# Mutations in a nanobody designed against 5-carboxymethyl-2-hydroxymuconate Delta-isomerase

The target was 5-carboxymethyl-2-hydroxymuconate Delta-isomerase from *Limnobacter*.

Target sequence: MPHVTVEYSSNLSTLDVPWVLYKLNQCLVDLDIFQESDIKTRAYRADPFLIGLQDEAVEHAFFVVRVEMLSGRERAVKVQVGQALLRTLEVLRIGLPEVTTQLTVQVQEIEPEIYFKSYTTGD

Starting nanobody, numbered sequentially along the chain: QVQLQESGGGLVQAGGSLRLSCKASGIIIIGYLLTWYRQAPGKERELVALINIRGLTYTVDSVKGRFTISRDNVQNTVYLEMNNLKPEDTAVYYCNAVRPKTGVSYWGQGTQVTVSS

Computed backbone of the complex, before any changes:
Amino acid sequence: MPHVTVEYSSNLSTLDVPWVLYKLNQCLVDLDIFQESDIKTRAYRADPFLIGLQDEAVEHAFFVVRVEMLSGRERAVKVQVGQALLRTLEVLRIGLPEVTTQLTVQVQEIEPEIYFKSYTTGD
Amino acid sequence: QVQLQESGGGLVQAGGSLRLSCKASGIIIIGYLLTWYRQAPGKERELVALINIRGLTYTVDSVKGRFTISRDNVQNTVYLEMNNLKPEDTAVYYCNAVRPKTGVSYWGQGTQVTVSS
Repeated sequence: MPHVTVEYSSNLSTLDVPWVLYKLNQCLVDLDIFQESDIKTRAYRADPFLIGLQDEAVEHAFFVVRVEMLSGRERAVKVQVGQALLRTLEVLRIGLPEVTTQLTVQVQEIEPEIYFKSYTTGD
Repeated sequence: QVQLQESGGGLVQAGGSLRLSCKASGIIIIGYLLTWYRQAPGKERELVALINIRGLTYTVDSVKGRFTISRDNVQNTVYLEMNNLKPEDTAVYYCNAVRPKTGVSYWGQGTQVTVSS
């Protein structure tokens, strides 16, 4: 753990997704909470998508980050993860001119007793 | 032996200010996630503000713009500057330090803040 999932609306057409994923991972590494090799980040482009009922005067977009981590950490640790990731998105200036973009981060916990992990190696 | 000692609480009129201090011994606060919590009578303890090992801060919306967390690494002390205090800020305030990698956590004894109307 952690697993990080990005979902974003397809109208964010100029988004440098590989760079965003790199910066999210760098953020999580810098918190010194996780083992670096355990941080697994992926992105999904939402197409089609709908936000509300659409108003021609305003174009909307979304960019959502979900972090799954094991339970048992102090509340401050989880708040730090969420806030640090949101700040990273703000610094990256996710969005487009004339588009109202919602940036959200959600932290979810997984019970350790029902999380299973194994390794395979090539050598 | 690790100790966190809060001070600076007391009785203050609404609109007033207080500065809480949390002096640490037995640890060096640079390596810790530092947090102020508060607990009002009959309510669950709630997070108020944090400062992480890189110096990034967060404060909850209910106190944003009024409360500021900071630290002094030379004095090994974390602070909560509280301005424009309201009766709803009345609580026992607790200092917490968490070592990020291990999750090891230390708590202070708390200091009472009472805001009169």

All structures and effects on binding were predicted computationally rather than measured.

## 1. Mutation L33Q

Introduced into the binder, L33Q gave a predicted affinity that was compromised. Leu33, in CDR1, had packed against Ala76, Val77 and Gln80 on a target helix, whereas the variant could not be placed with confidence. A polar amide probably suited this largely nonpolar patch less well than leucine, which was retained.

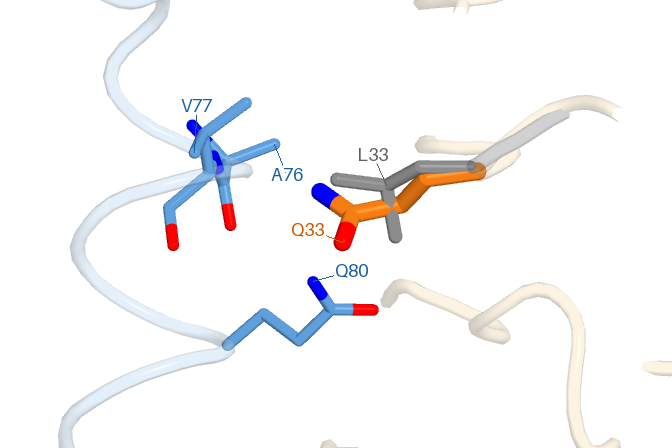
L33Q laid onto the earlier pose beside target Ala76, Val77 and Gln80, with the old side chain in gray, the new one in orange and target residues in blue. Only one of the repeated predictions is pictured each time, with dashes for its possible hydrogen bonds; the text counts only contacts that most of the models share.

## 2. Mutation K101R

In silico, K101R raised affinity for the target. Lys101, in CDR3, had rested against Asp32 in a target loop, forming a salt bridge and a hydrogen bond between the two backbones. Arginine lost the packing but kept both polar interactions and added a further hydrogen bond to the Asp32 backbone. Its guanidinium group offers more donors for the same charge, which may explain the gain. This variant became the best design so far.

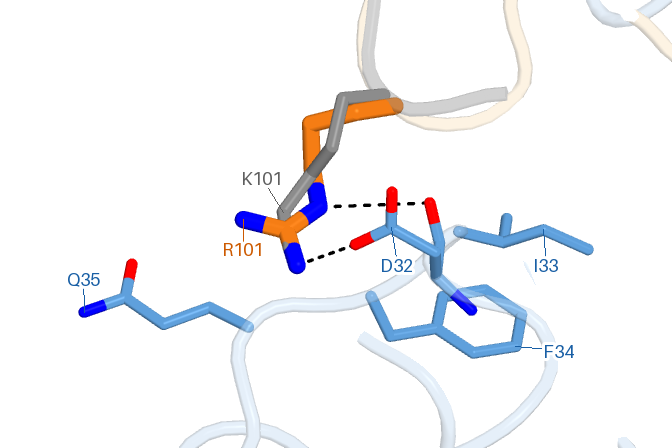
K101R beside target Asp32, Ile33, Phe34 and Gln35.

## 3. Mutation L33F

With L33F, the modelled association of the binder with the target seemed to deteriorate sharply. No reliable pose emerged to replace the packing of Leu33 on target Ala76, Val77 and Gln80. Because phenylalanine is also hydrophobic, the result suggested that shape mattered here as well as polarity. The mutation was discarded.

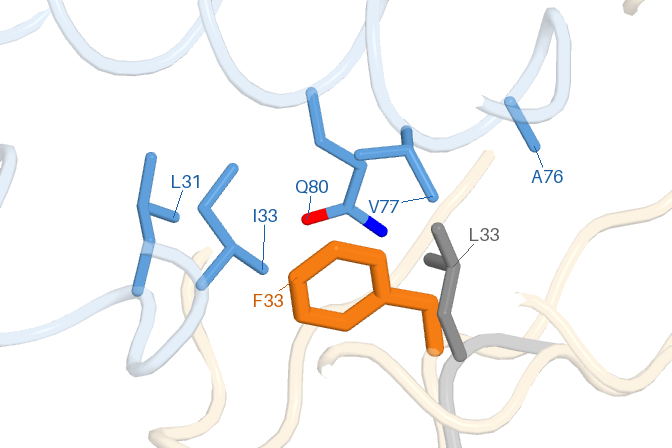
L33F among target Leu31, Ile33, Ala76, Val77 and Gln80.

## 4. Mutation L50W

The L50W binder had a predicted affinity far below that of the best design so far. Leu50, in CDR2, had covered target Ala76 and Val79, and the variant's position on the target was uncertain. An indole ring may have been too bulky to sit against these small helical side chains, and leucine stayed.

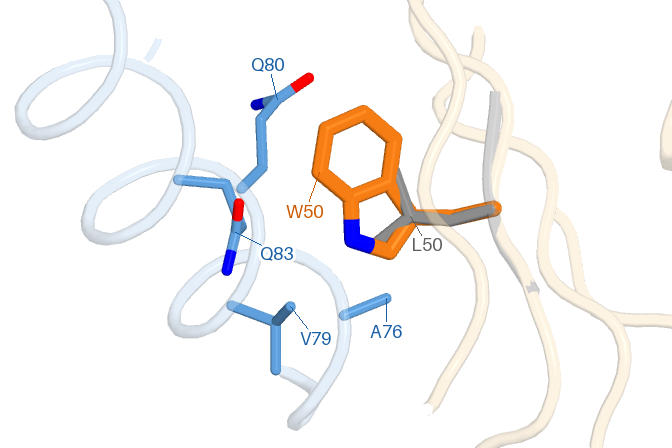
L50W laid onto the earlier pose beside target Ala76, Val79, Gln80 and Gln83.

## 5. Mutations I30R, I53K, V98I and P100V

In silico, I30R, I53K, V98I and P100V together lowered affinity greatly. In the binder, Ile30 of CDR1 had made no stable contact, and Ile53 of CDR2 had only grazed target Leu31 and Asp32. In CDR3, Val98 had packed on target Glu74, while Pro100 had formed a backbone hydrogen bond to target Arg73. The variant lacked a dependable pose, and the loss could not be assigned to any one mutation. None was carried forward from this round.

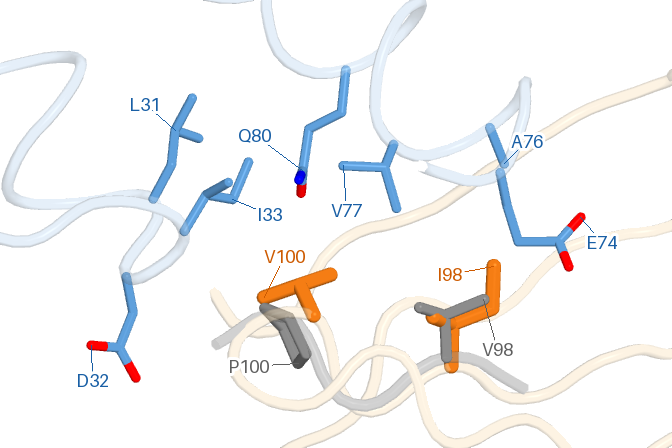
P100V and V98I near target Leu31, Asp32, Ile33, Glu74, Ala76, Val77 and Gln80.

## 6. Mutation R99N

With R99N, the predicted association weakened severely, and the complex was no longer modelled with confidence. Arg99, in CDR3, had no persistent contact with the target, so the contacts did not explain this result. An indirect role in loop shape or overall charge was possible. Arginine was kept.

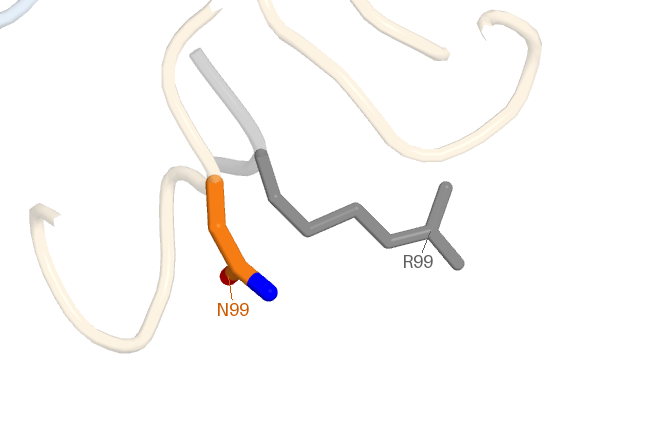
R99N, with no target residue close enough to be drawn.

## 7. Mutation L50M

Introduced into the binder, L50M severely compromised the computed affinity. Leu50 had lain on target Ala76 and Val79, and no trustworthy pose was found with methionine, despite its similar size and hydrophobicity. Taken with L50W, this suggested that the site favored the compact, branched shape of leucine, which remained in place.

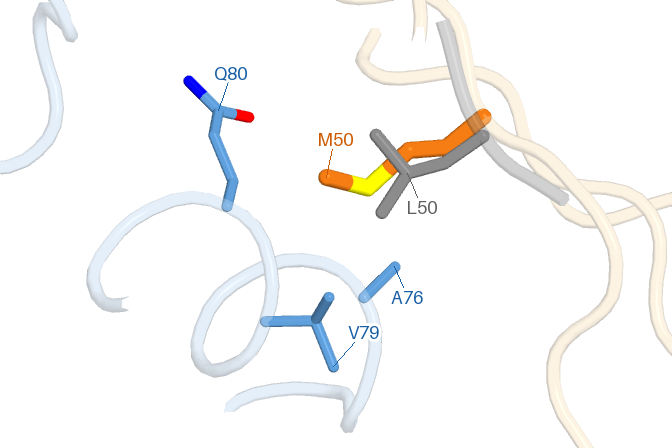
L50M beside target Ala76, Val79 and Gln80.

## 8. Mutations T35V, N52H, V98I and R101Y

In silico, the combination of T35V, N52H, V98I and R101Y reduced affinity substantially. Binder Thr35 in CDR1 had packed on target Ala76, Asn52 in CDR2 had contacted and hydrogen-bonded to target Gln80, and Val98 had lain against target Glu74. Tyrosine at binder position 101 also removed the charge needed for the salt bridge to target Asp32. With no credible pose and no mutation tested alone, the cause remained open, and the set was rejected.

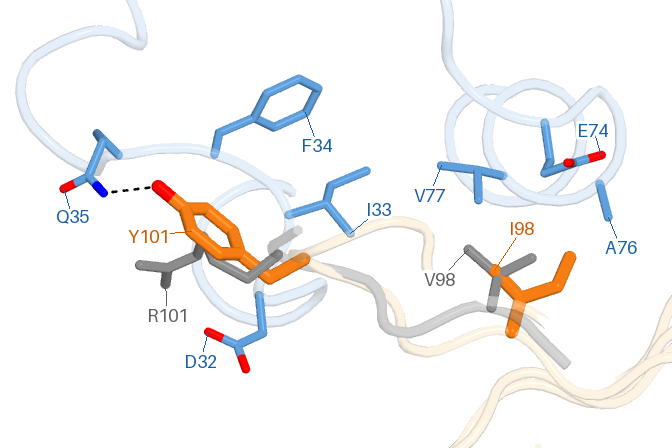
R101Y and V98I near target Asp32, Ile33, Gln35, Glu74, Ala76 and Val77.

## 9. Mutation L33V

With L33V, the modelled association appeared to deteriorate markedly, leaving no well-defined pose. Valine is shorter than leucine and branches closer to the backbone, so it may have failed to reach across target Ala76, Val77 and Gln80. A smaller hydrophobic residue thus served no better than a larger one, and Leu33 was retained.

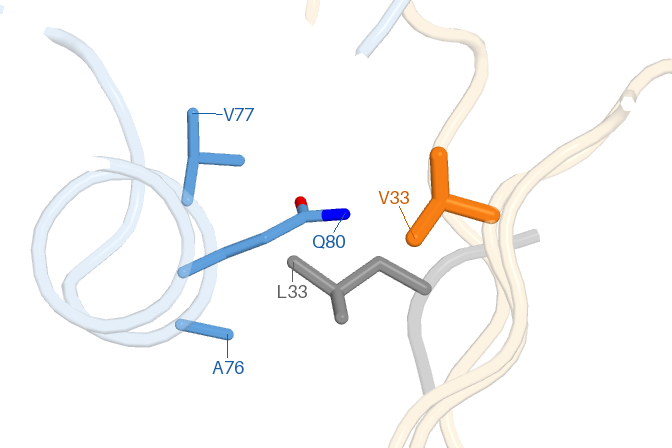
L33V beside target Ala76, Val77 and Gln80.

## 10. Mutation T35I

T35I gave a binder whose predicted affinity was heavily compromised. Thr35 had packed directly on target Ala76, but the isoleucine variant could not be positioned reliably. The larger side chain may have crowded this close contact, or the threonine hydroxyl may have had a structural role. Threonine was kept.

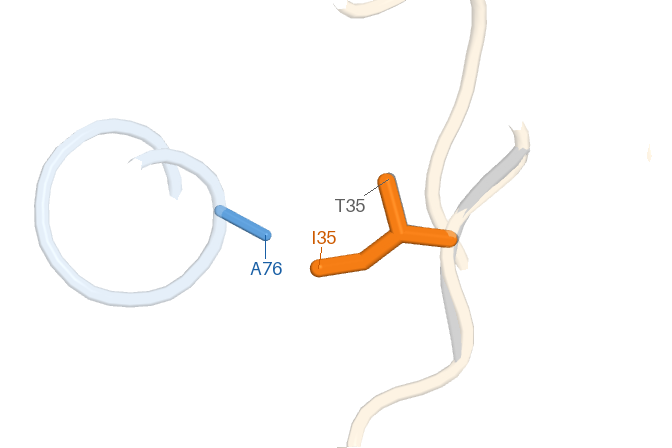
T35I laid onto the earlier pose beside target Ala76.

## 11. Mutation L33W

In silico, L33W lowered affinity by a wide margin and left the binding mode unresolved. Tryptophan probably overfilled the space that Leu33 had occupied against target Ala76, Val77 and Gln80. Polar, smaller and aromatic replacements had all fared worse, pointing to a close steric fit for leucine, which again stayed.

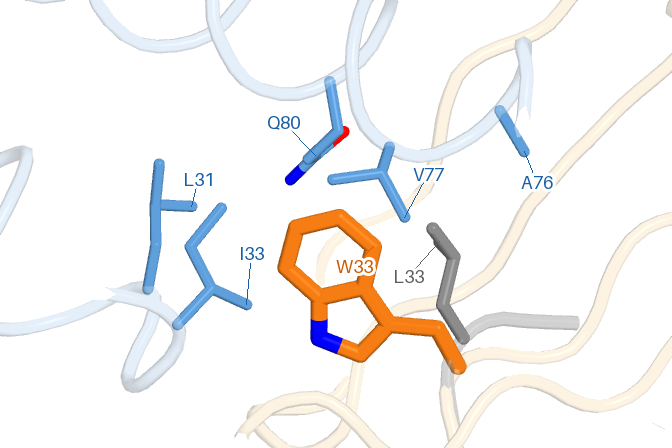
L33W among target Leu31, Ile33, Ala76, Val77 and Gln80.

## 12. Mutation R54N

With R54N, the predicted association with the target seemed to improve. Arg54, in CDR2, had packed on target Asp30, formed a salt bridge with it and hydrogen-bonded to its backbone. Asparagine preserved only the backbone hydrogen bond, so the contacts alone did not account for the gain. Possibly a short side chain made that bond at a lower cost in flexibility and desolvation. R54N joined K101R in the best design so far.

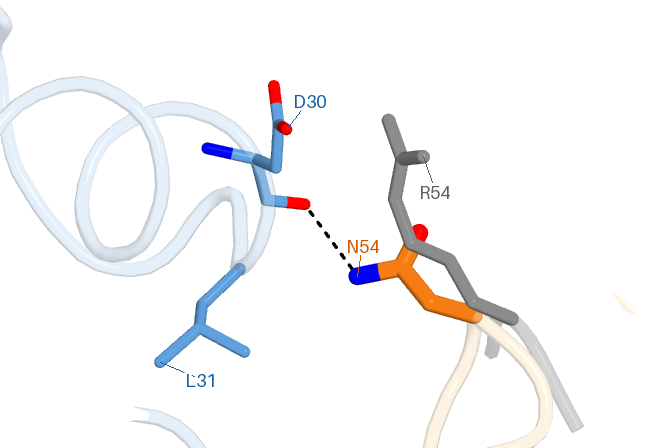
R54N beside target Asp30 and Leu31.

## 13. Mutation P100A

Introduced into the binder, P100A gave a predicted affinity that was essentially conserved. The backbone hydrogen bond from Pro100 to target Arg73 gave way to faint contacts with target Leu31, Asp32 and Ile33. Neither that bond nor the rigid proline ring therefore appeared indispensable. As alanine offered no clear advantage, it was not adopted.

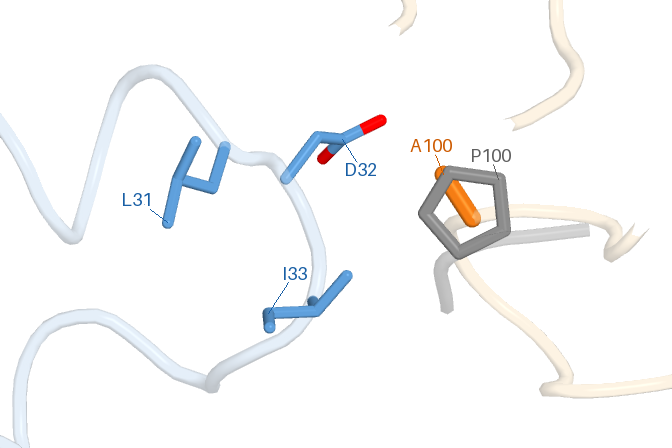
P100A beside target Leu31, Asp32 and Ile33.

## 14. Mutation N96K

In silico, N96K caused a large fall in affinity. Asn96, at the base of CDR3, had only brushed target Glu74. Although lysine could in principle pair with that carboxylate, no convincing pose was obtained. The slight original contact explained little, and the long, charged side chain may instead have disturbed the base of the loop. Asparagine was retained.

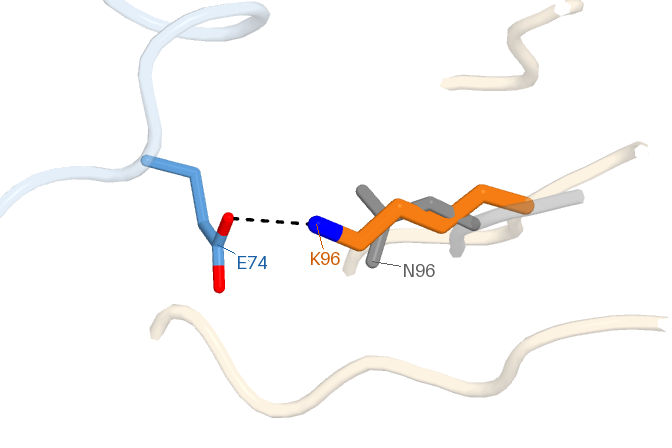
N96K beside target Glu74.

## 15. Mutation L50H

With L50H, the computed association deteriorated greatly, and the binder's placement became uncertain. In the best design so far, Leu50 packed on target Gln80 as well as Ala76 and Val79. A flat, polar imidazole was probably a poor match for this surface. As with tryptophan and methionine, the result suggested a need for leucine's particular shape, and the mutation was dropped.

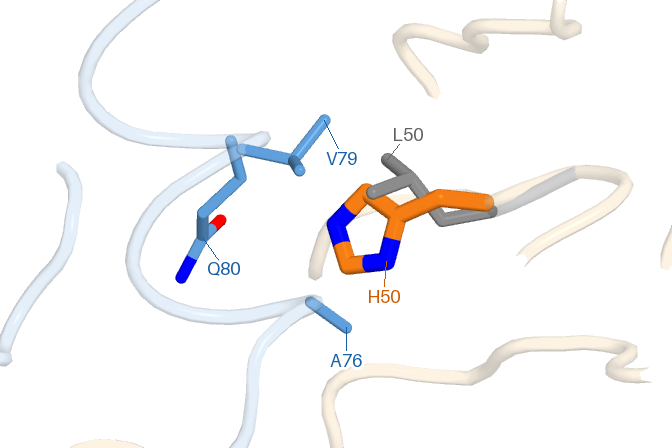
L50H laid onto the earlier pose beside target Ala76, Val79 and Gln80.

## 16. Mutation Y58P

Y58P left the binder with a much weaker predicted affinity and no secure pose. Tyr58, in CDR2, had lain against Val79 and Gln83, one turn apart on the target helix. Proline removed that broad aromatic surface and may also have distorted the binder's backbone, two effects this round could not separate. Tyrosine was kept.

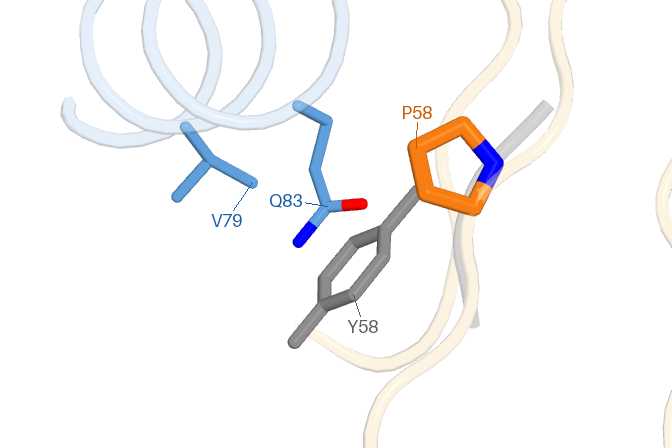
Y58P laid onto the earlier pose beside target Val79 and Gln83.

## 17. Mutation P100W

In silico, P100W lowered affinity steeply. In place of proline's backbone hydrogen bond to target Arg73, tryptophan bonded to the backbone of target Leu31 and packed on target Leu31, Ile33, Val77 and Gln80. Elsewhere, however, binder Leu33 and Leu50 lost their packing on Gln80, and binder Asn54 lost its hydrogen bond to target Asp30. The large ring apparently made its own contacts by displacing established ones, and it was rejected.

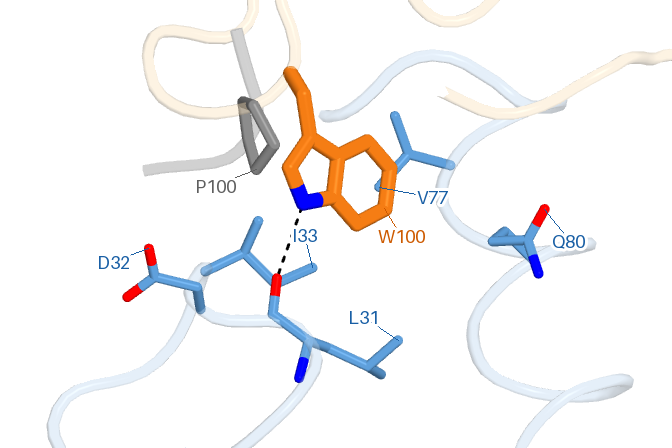
P100W among target Leu31, Asp32, Ile33, Val77 and Gln80.

## 18. Mutation I53K

With I53K alone, the modelled association seemed to strengthen. Ile53 had made only glancing contact with target Asp30, Leu31 and Asp32, whereas lysine packed on Asp32, although binder Leu56 lost its contact with target Arg87. A positive charge plausibly suited this acidic stretch, even though no salt bridge appeared in this round. The mutation entered the best design so far, which suggested that it had not by itself caused the loss in round 5.

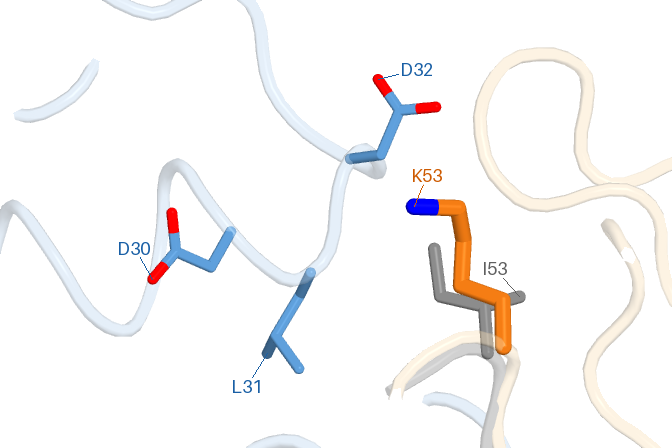
I53K beside target Asp30, Leu31 and Asp32.

## 19. Mutations L56F, P100V, G103N and S105A

Introduced together, L56F, P100V, G103N and S105A gave a predicted affinity that was improved. In CDR2, Leu56 had packed only on target Ala84, while the broader phenylalanine spanned Gln83, Ala84 and Arg87. In CDR3, Pro100 had by then rested on target Asp32, whereas valine packed on target Ile33 and made a backbone hydrogen bond to Arg73. Gly103 had lacked a lasting contact, but asparagine hydrogen-bonded to the backbones of target Gly72 and Glu74 and lay against Arg73. Ala105 kept serine's packing on Glu74 without its hydrogen bond.

Elsewhere in the binder, Lys53 gained a salt bridge to target Asp32, and Asn52 gained packing on target Gln80. Arg101 regained packing on Asp32 but lost the bond between their backbones, and Leu47 lost contact with target Arg75. Wider coverage of the helix and adjoining loop may have produced the gain, though no single mutation could be credited. All four were carried forward.

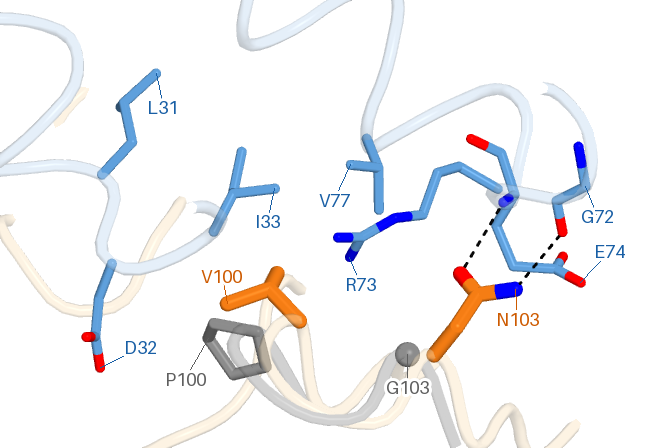
P100V and G103N near target Leu31, Asp32, Ile33, Gly72, Arg73, Glu74 and Val77.

## The final design and the preferences of the target

The best design overall carried I53K, R54N, L56F, P100V, K101R, G103N and S105A. It had a confidently modelled interface and was predicted to bind far better than the starting nanobody.

Final sequence: QVQLQESGGGLVQAGGSLRLSCKASGIIIIGYLLTWYRQAPGKERELVALINKNGFTYTVDSVKGRFTISRDNVQNTVYLEMNNLKPEDTAVYYCNAVRVRTNVAYWGQGTQVTVSS

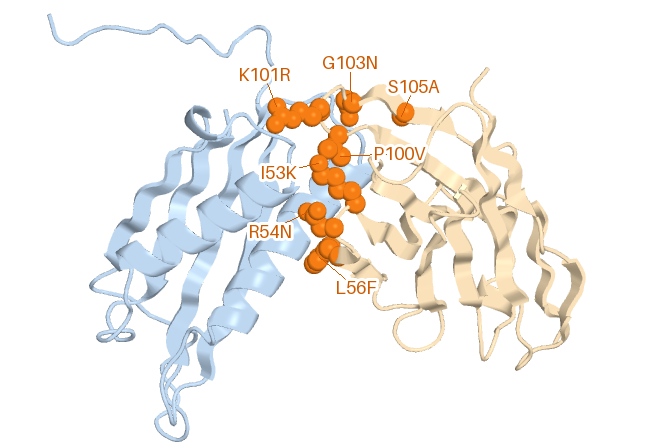
The whole final complex, with the target in pale blue, the binder in pale orange and side chains that differ from the start as orange spheres.

The predictions favored a closely fitted, largely nonpolar surface against the target helix from Ala76 to Arg87. Binder Leu33 and Leu50 were preferred to every replacement tried, and Thr35 was preferred to isoleucine. Around them, framework Leu47 packed on target Ala76 and Val79, Tyr37 hydrogen-bonded to the Ala76 backbone, and Asn52 bonded to Gln80. Aromatic residues at binder positions 56 and 58 covered the helix from Val79 to Arg87.

At the edges, the predictions favored lysine at binder position 53 and arginine at 101, both facing target Asp32, but a neutral asparagine at 54 for the backbone of target Asp30. The target loop from Gly72 to Glu74 was met by binder Val98, Val100, Asn103 and Ala105, although the last three were supported only as part of a set. Position 100 accommodated modest side chains such as proline, alanine and valine.

The computed results argued against altering the size, shape or polarity of the two central leucines, and against isoleucine at binder position 35, proline at 58, lysine at 96, asparagine at 99 and tryptophan at 100. New contacts appeared to be worthwhile only when the packing on the central helix was preserved.